How can a small helical protein cover a patch of phenylalanines while also satisfying the arginines, serines and exposed backbone around it? That is the chemical problem posed by this site on a ubiquitin Mut7-C domain-containing protein from Bacillota.

Target sequence: MKVEVRVFSGLESYIPGTTFGQIIPVPITEGLTGRELLTKLNIPEDKVHTFLVNGIHKDFAVILNDGDRVSLFPAVAGG

Starting minibinder, 69 residues: SEEEEEDEEIVEDIRELIKILKKILKANPDLKEKVVKQFEKLVKELNPKQRKLLRKEIRSFKKEIKKQQ

Predicted structure:
Amino acid sequence: MKVEVRVFSGLESYIPGTTFGQIIPVPITEGLTGRELLTKLNIPEDKVHTFLVNGIHKDFAVILNDGDRVSLFPAVAGG
Amino acid sequence: SEEEEEDEEIVEDIRELIKILKKILKANPDLKEKVVKQFEKLVKELNPKQRKLLRKEIRSFKKEIKKQQ
């Protein structure tokens, strides 16, 4: 199982070699949450304000499914 | 094409982000500088196709910035 992750607007610095909006295939296990995905990617939760799953703003507690499109945007407050 | 599909997915997500930023701006005038900075950084990172596809959303956000003066 895997998800397709895109990071934007400065979050690229947490993932070596990625660029604005580039698809990053990330392996997941059944039941993995958005919060656990961020931990897996070493992205601090407080650095992400907008978490989209298939174009829809979701809470970090959402369970991810195989083939989900995940987009991560940084905190507004500079956090 | 694959390039068009990728642009559509990126544009869809960025359109949603701009709506969210506009909501934050309306509800939190004290965050105006930070929200505008994030928006401007985002727009600069778009390619010409993406910027064209988001023209309405960009214009709408700029109108909201003017209202906050």

All structures here are computed, so every effect on binding is a prediction rather than a measurement. Target residues are always marked as such; all others belong to the binder.

Problem: Would Glu6→Leu, Glu16→Asp, Leu42→Gln and Leu46→Ile tighten or loosen the starting design's grip on the target?

Solution: They are predicted to loosen it. In helix 2, Leu42 rests against target Phe20, whereas Gln42 moves to target Phe73 and hydrogen-bonds to the backbone of target Ser9. Ile14 also loses target Phe20, and Glu45 loses its hydrogen bond to target Ser9. Poorer coverage of that ring may contribute, but no mutation is isolated.

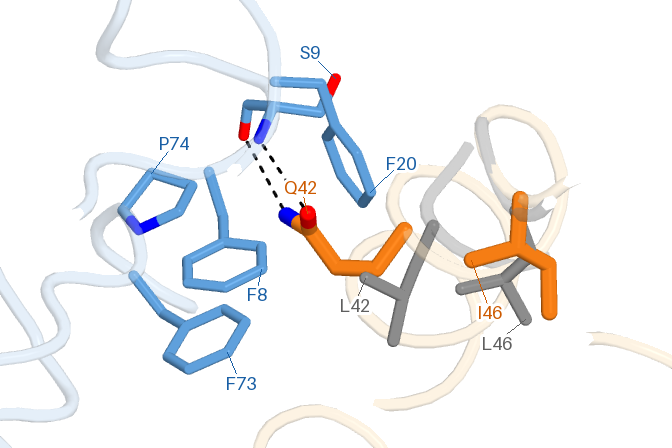
Leu42→Gln and Leu46→Ile near target Ser9, Phe20 and Phe73, with old side chains gray, new ones orange and target residues blue. In every panel, a dashed line is a polar contact in that particular model; the text counts only contacts that most of the models share.

Problem: Is the design with Glu12→Asp and Asp13→Glu worse at binding than the starting design?

Solution: Yes, it is predicted to be far worse, with no reliable bound arrangement. Both original helix 1 residues form salt bridges with target Arg69, and Asp13 also hydrogen-bonds to target Ser71. The charges are preserved, which suggests that side-chain length matters at one or both positions.

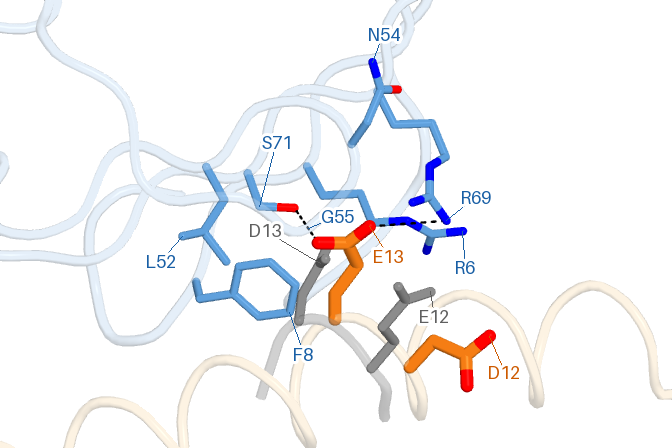
Glu12→Asp and Asp13→Glu near target Leu52, Arg69 and Ser71.

Problem: How do Lys34→Leu and Glu45→Gly alter the way the binder recognises the target?

Solution: Predicted recognition worsens. Leu34 adds contact with target Val76, but Gly45 gives up the hydrogen bond to target Ser9 and most contact with target Phe20. Lys41 also leaves that serine. These changes do not establish which mutation is responsible.

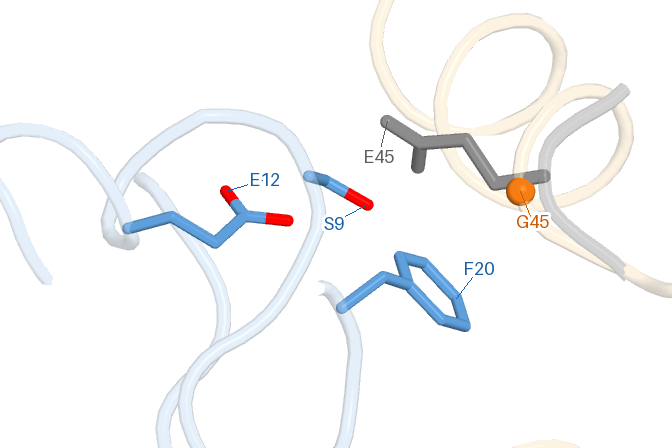
Glu45→Gly beside target Ser9, Glu12 and Phe20.

Problem: Do Glu12→Lys and Ile14→Ser make this a better or a worse binder?

Solution: A worse binder is predicted. Lys12 replaces a salt bridge with a positive charge beside target Arg69, and small, polar Ser14 loses isoleucine's contacts with target Phe20 and Phe73. Repulsion, lost hydrophobic packing or both could explain the result.

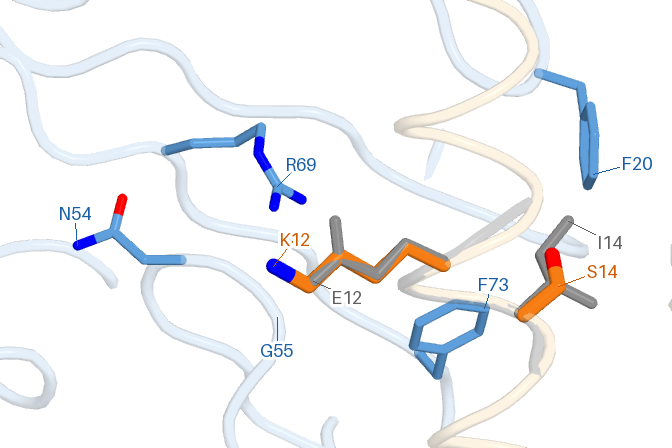
Glu12→Lys and Ile14→Ser with target Phe20, Arg69 and Phe73.

Problem: True or false: with Glu16→Gln and Gln38→Arg, the design binds less tightly than the starting one.

Solution: True, weaker binding is predicted. Gln16 retains little contact with target Leu52. Arg38 trades a hydrogen bond to the backbone of target Pro74 for bonds to the backbone at target Ser9 and Ala75. These may not repay the cost of stripping water from a charged group.

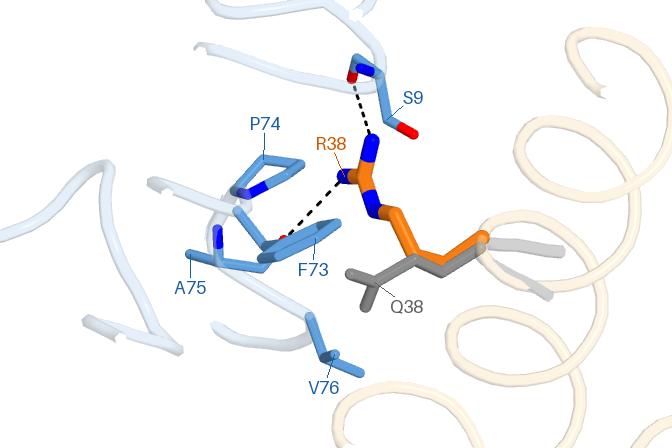
Gln38→Arg among target Ser9, Pro74 and Ala75.

Problem: Would Glu9→Asp and Glu12→Tyr tighten or loosen the grip?

Solution: Likely neither, in the prediction, so the starting design stays. Position 9 switches its salt bridge from target Arg6 to target Arg69, while Tyr12 leaves the latter for target Gly55. One acid may be standing in for another.

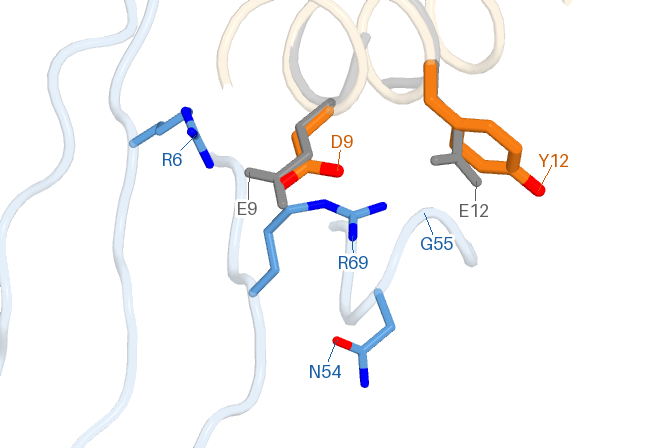
Glu9→Asp and Glu12→Tyr near target Arg6, Gly55 and Arg69.

Problem: Is the design with Asp13→Leu, Leu17→Ser, Ile24→Val and Glu45→Asp worse at binding than the best design so far?

Solution: Yes, predicted binding is far worse, and the binder cannot be placed with confidence. Leucine cannot reproduce Asp13's polar bonds to target Arg69 and Ser71, and serine lacks the bulk that Leu17 sets against target Thr50 and Phe73. Both are plausible causes among the four mutations.

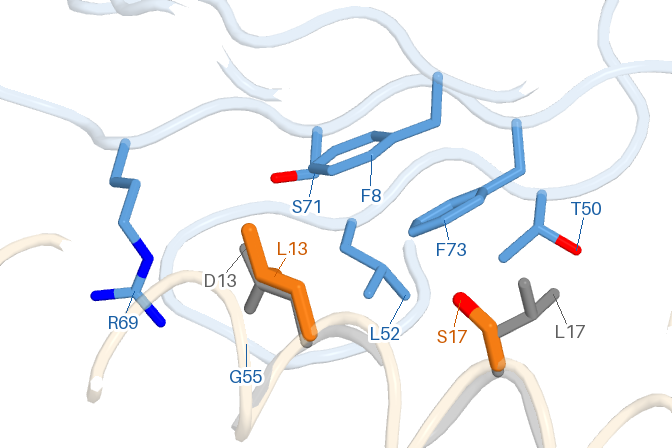
Asp13→Leu and Leu17→Ser, overlaid on the earlier design's pose, near target Thr50, Arg69, Ser71 and Phe73.

Problem: How do Glu6→Gln, Ile20→Val, Leu21→His and Glu45→Tyr alter recognition?

Solution: Recognition is expected to worsen, and the bound geometry becomes uncertain. Beforehand, Ile20 meets target His57 and Glu45 hydrogen-bonds to target Ser9, while Glu6 and Leu21 only graze the target. Without dependable new contacts, the cause remains open.

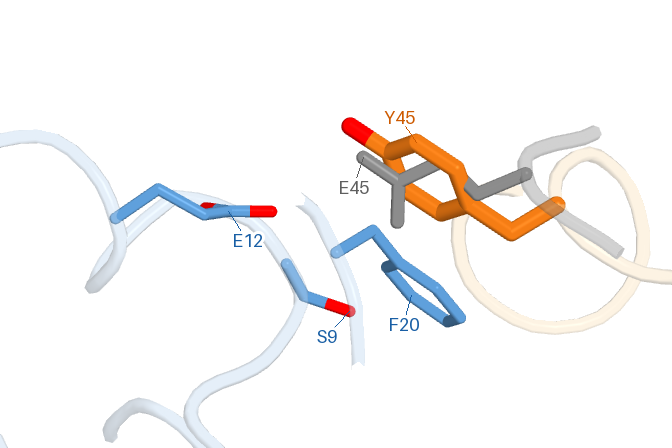
Glu45→Tyr beside target Ser9, Glu12 and Phe20.

Problem: Can you judge whether Leu17→Ile, Ile20→Leu, Ile24→His and Lys34→Tyr make a better or a worse binder?

Solution: Neither; predicted binding stays comparable, and the mutations are not kept. Ile17 still meets target Phe73, and Leu20 still meets target His57. His24 gains packing against target Val76 as Tyr34 leaves target Ala77. Similar hydrophobic side chains seem to cover this surface about equally well.

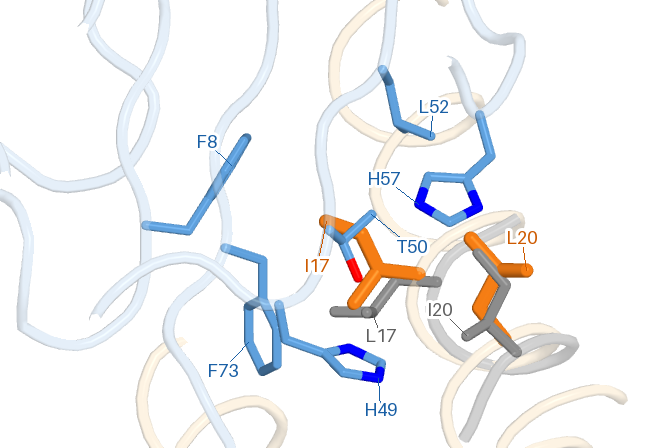
Leu17→Ile and Ile20→Leu with target Phe8, Thr50, His57 and Phe73.

Problem: True or false: with Glu6→Asp and Val11→Ala, the design binds less tightly than the best design so far.

Solution: False; it is predicted to bind more tightly, and both mutations are carried forward. Glu6 only brushes target Arg6, whereas the shorter Asp6 forms a salt bridge with it. Position 11 makes no lasting target contact in either form. The bridge is the likelier explanation, although alanine could also help by favoring the helix.

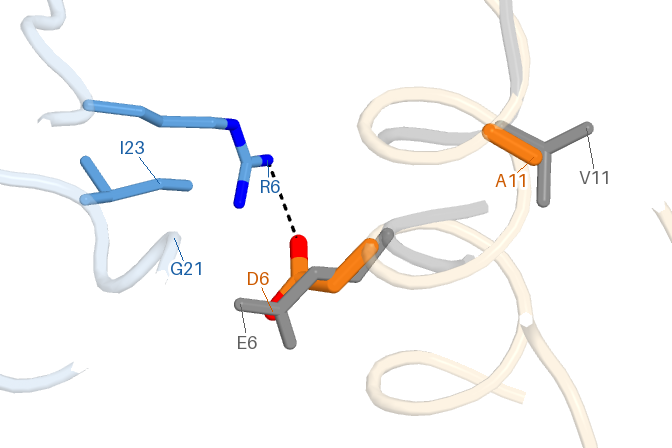
Glu6→Asp and Val11→Ala with target Arg6, Gly21 and Ile23.

Problem: Would Glu12→Ser, Glu16→Tyr, Leu31→Asp and Glu45→Asp tighten or loosen this new design's grip?

Solution: They are expected to loosen it. Tyr16 adds contacts with target Thr50 and His57, but Leu17 and Ile20 lose those respective partners. Ser12 gives up the bridge to target Arg69, and Asp45 loses the hydrogen bond to target Ser9 while staying near the like charge of target Glu12. The losses apparently outweigh the gains.

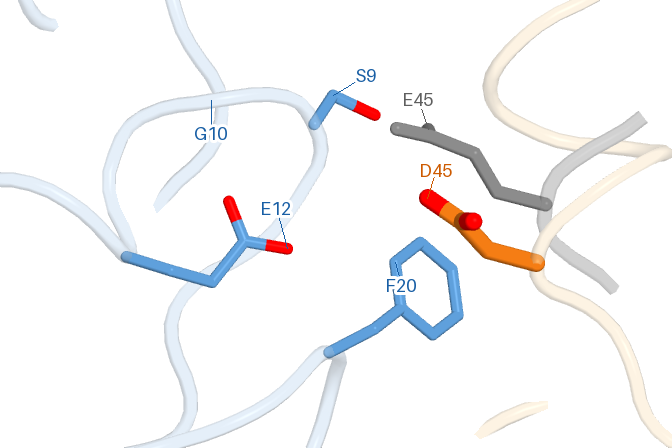
Glu45→Asp near target Ser9, Glu12 and Phe20.

Problem: Is the design with Glu12→Trp and Leu31→Met worse at binding than the best design so far?

Solution: No, their predicted binding is comparable, and neither mutation is kept. Trp12 exchanges the bridge to target Arg69 for contact with target Gly55, and Met31 just reaches target Val76. The bridge from position 12 seems replaceable, perhaps because Asp13 pairs with the same arginine.

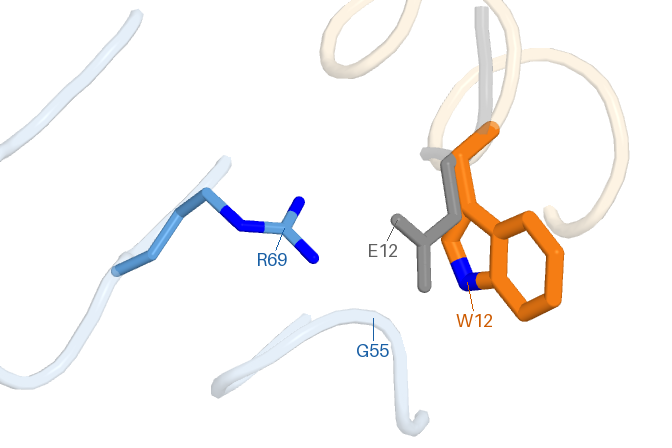
Glu12→Trp beside target Gly55 and Arg69.

Problem: How do Ile20→Asn and Lys34→Glu alter recognition?

Solution: Predicted recognition is essentially unchanged, so the best design so far stands. Asn20 retains only slight contact with target His57, while Glu34 settles against target Val76. Either isoleucine's packing contributes little or gains elsewhere offset its loss.

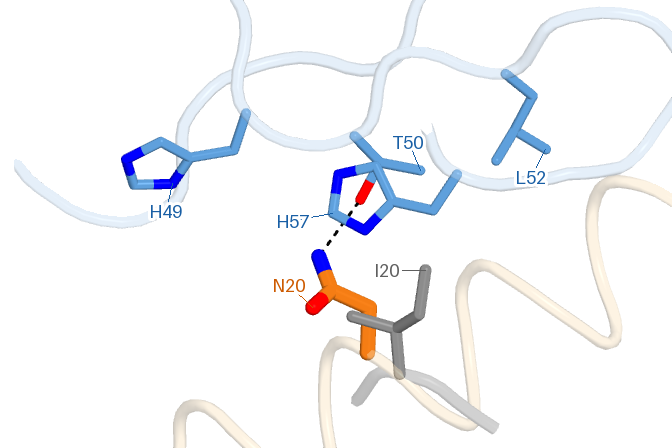
Ile20→Asn near target Thr50 and His57.

Problem: Do Ile10→Thr and Val35→Ile make a better or a worse binder?

Solution: A worse binder, as modelled. Ile10 lies against target Arg6, Phe8 and Gly21, but the smaller, more polar threonine keeps only the phenylalanine. Ile35 increases contact with target Val76, so lost packing at position 10 is the more evident suspect.

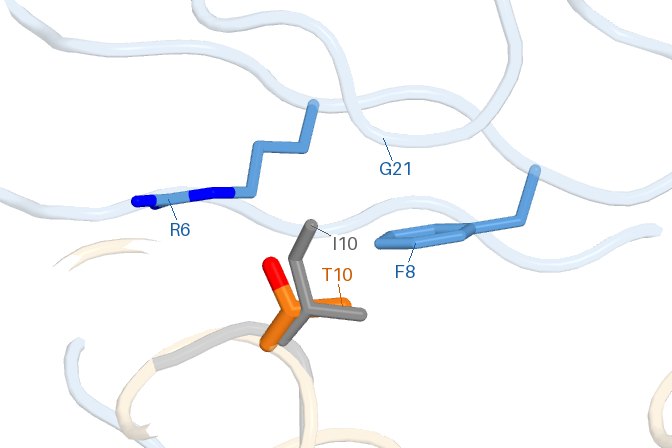
Ile10→Thr among target Arg6, Phe8 and Gly21.

Problem: True or false: with Leu17→Tyr and Ile20→Ala, the design binds less tightly than the best design so far.

Solution: False; tighter binding is predicted, and both mutations are carried forward. Tyr17 keeps leucine's contacts with target Thr50 and Phe73, reaches target Pro74 and hydrogen-bonds to its backbone. A ring tipped with a hydroxyl plausibly suits this hydrophobic surface with its polar edge. However, Ala20 also withdraws from target His57 and Glu9 gains a bridge to target Arg69, so tyrosine's own share is uncertain.

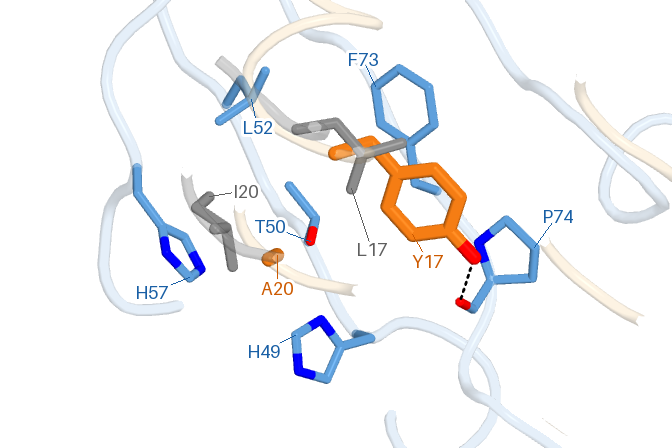
Leu17→Tyr and Ile20→Ala with target Thr50, His57, Phe73 and Pro74.

Problem: Would Tyr17→Lys and Glu45→Arg tighten or loosen the grip?

Solution: They are predicted to loosen it greatly, and no trustworthy arrangement of the complex emerges. Lysine removes the ring lying against target Phe73 and Pro74 and would bring a charge to that nonpolar surface. This is a likely penalty, though replacing Glu45 may also disturb contacts with target Ser9 and Phe20.

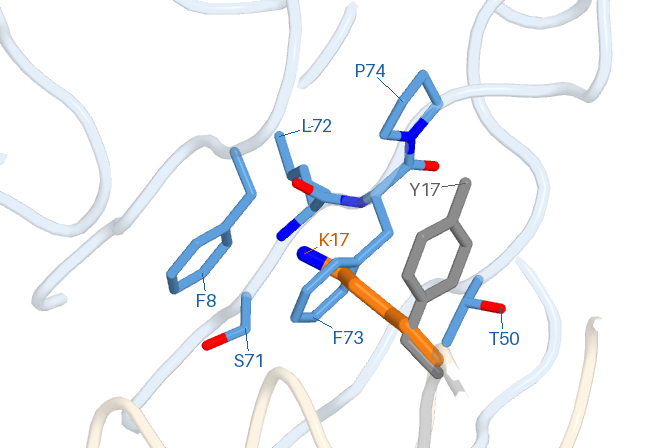
Tyr17→Lys, overlaid on the earlier design's pose, near target Thr50, Phe73 and Pro74.

Problem: Is the design with Ile14→Val, Lys34→His, Glu40→Arg and Lys63→Arg worse at binding than the best design so far?

Solution: No, it is predicted to be better, and all four mutations are carried forward. Val14 keeps target Phe8 and Phe73 but loses target Phe20, His34 leaves target Ala77, and Glu9 loses its bridge to target Arg69. Neither new arginine steadily touches the target. The contacts do not explain this improvement.

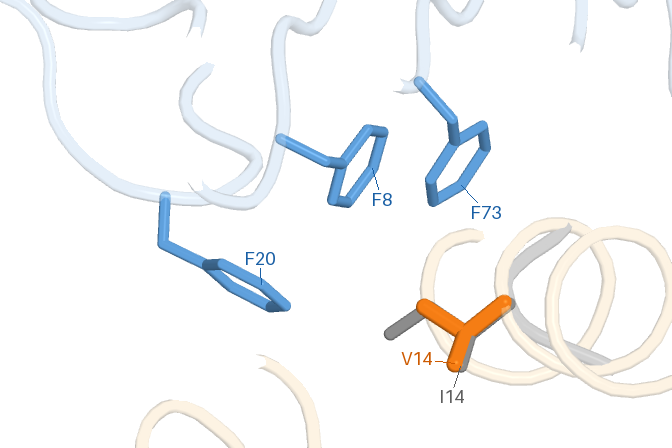
Ile14→Val among target Phe8, Phe20 and Phe73.

Problem: How do Lys23→Arg and Glu45→Gly alter recognition?

Solution: Computed recognition is about the same, and the pair is not kept. Position 23 has no persistent target contact before or after. Gly45 loses the hydrogen bond to target Ser9 and most contact with target Phe20, but relief of repulsion from target Glu12 may compensate.

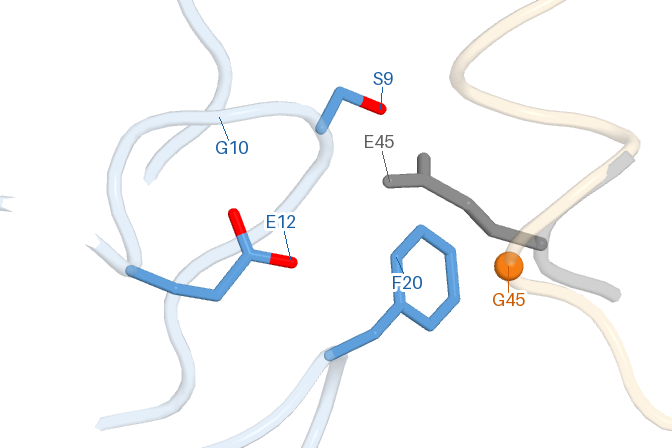
Glu45→Gly near target Ser9, Gly10, Glu12 and Phe20.

Problem: Can you judge whether Lys26→Arg and Glu45→Gly make a better or a worse binder?

Solution: Neither; predicted binding stays comparable, and this pair is not kept either. Position 26 stays off the interface. Gly45 sheds the same contacts, while Gln38 gains a hydrogen bond to the backbone of target Ala75. Glu45 appears dispensable here, so the earlier decline with glycine may reflect Lys34→Leu or the different surrounding sequence.

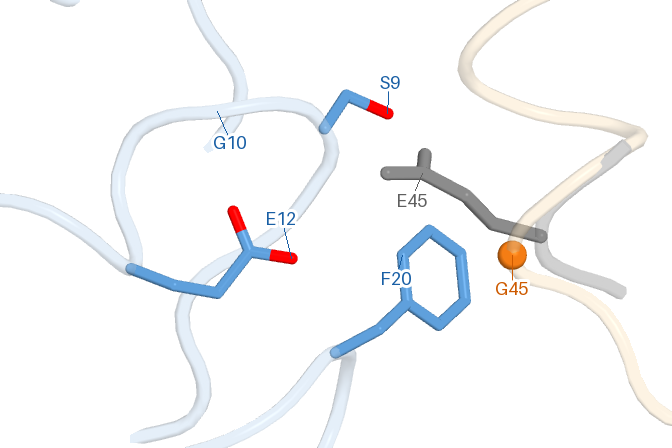
Glu45→Gly with target Ser9, Gly10, Glu12 and Phe20.

The best design overall carries Glu6→Asp, Val11→Ala, Ile14→Val, Leu17→Tyr, Ile20→Ala, Lys34→His, Glu40→Arg and Lys63→Arg. It is predicted to bind far better than the starting design, and its interface is modelled with confidence.

Final sequence: SEEEEDDEEIAEDVREYIKALKKILKANPDLKEHVVKQFRKLVKELNPKQRKLLRKEIRSFKREIKKQQ

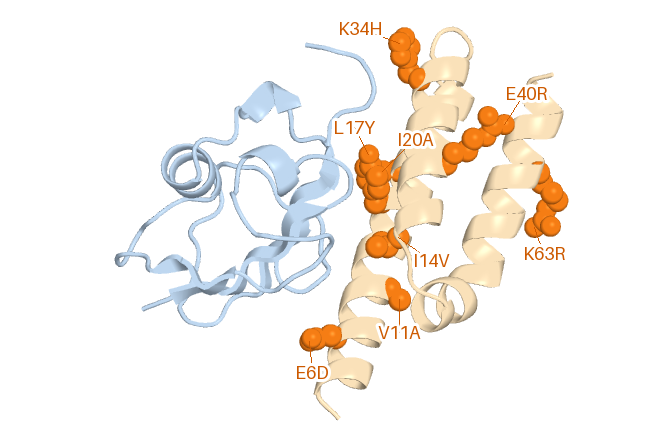
The whole final complex, with the target pale blue, the binder pale orange and side chains that differ from the start as orange spheres.

The predictions favor a helix 1 that offers acids to the target's arginines and hydrophobic side chains to its aromatic patch. Asp6 and Glu9 pair with target Arg6, while Asp13 links target Arg69 and Ser71. Ile10 and Val14 cover target Phe8, and Val14 joins Tyr17 on target Phe73, with the tyrosine also bonding to the backbone of target Pro74. Alongside, Leu42 and Leu46 cover target Phe20, and neutral Gln38 hydrogen-bonds to target Ser9.

Positions 12, 20, 34 and 45 tolerate more variety, depending on accompanying mutations. The predictions disfavor designs with small polar residues at 10, 14 or 17, lysine at 12 or 17, arginine at 38, glutamine at 42, or a longer or nonpolar replacement for Asp13. Because the mutations come in groups, each preference remains an inference.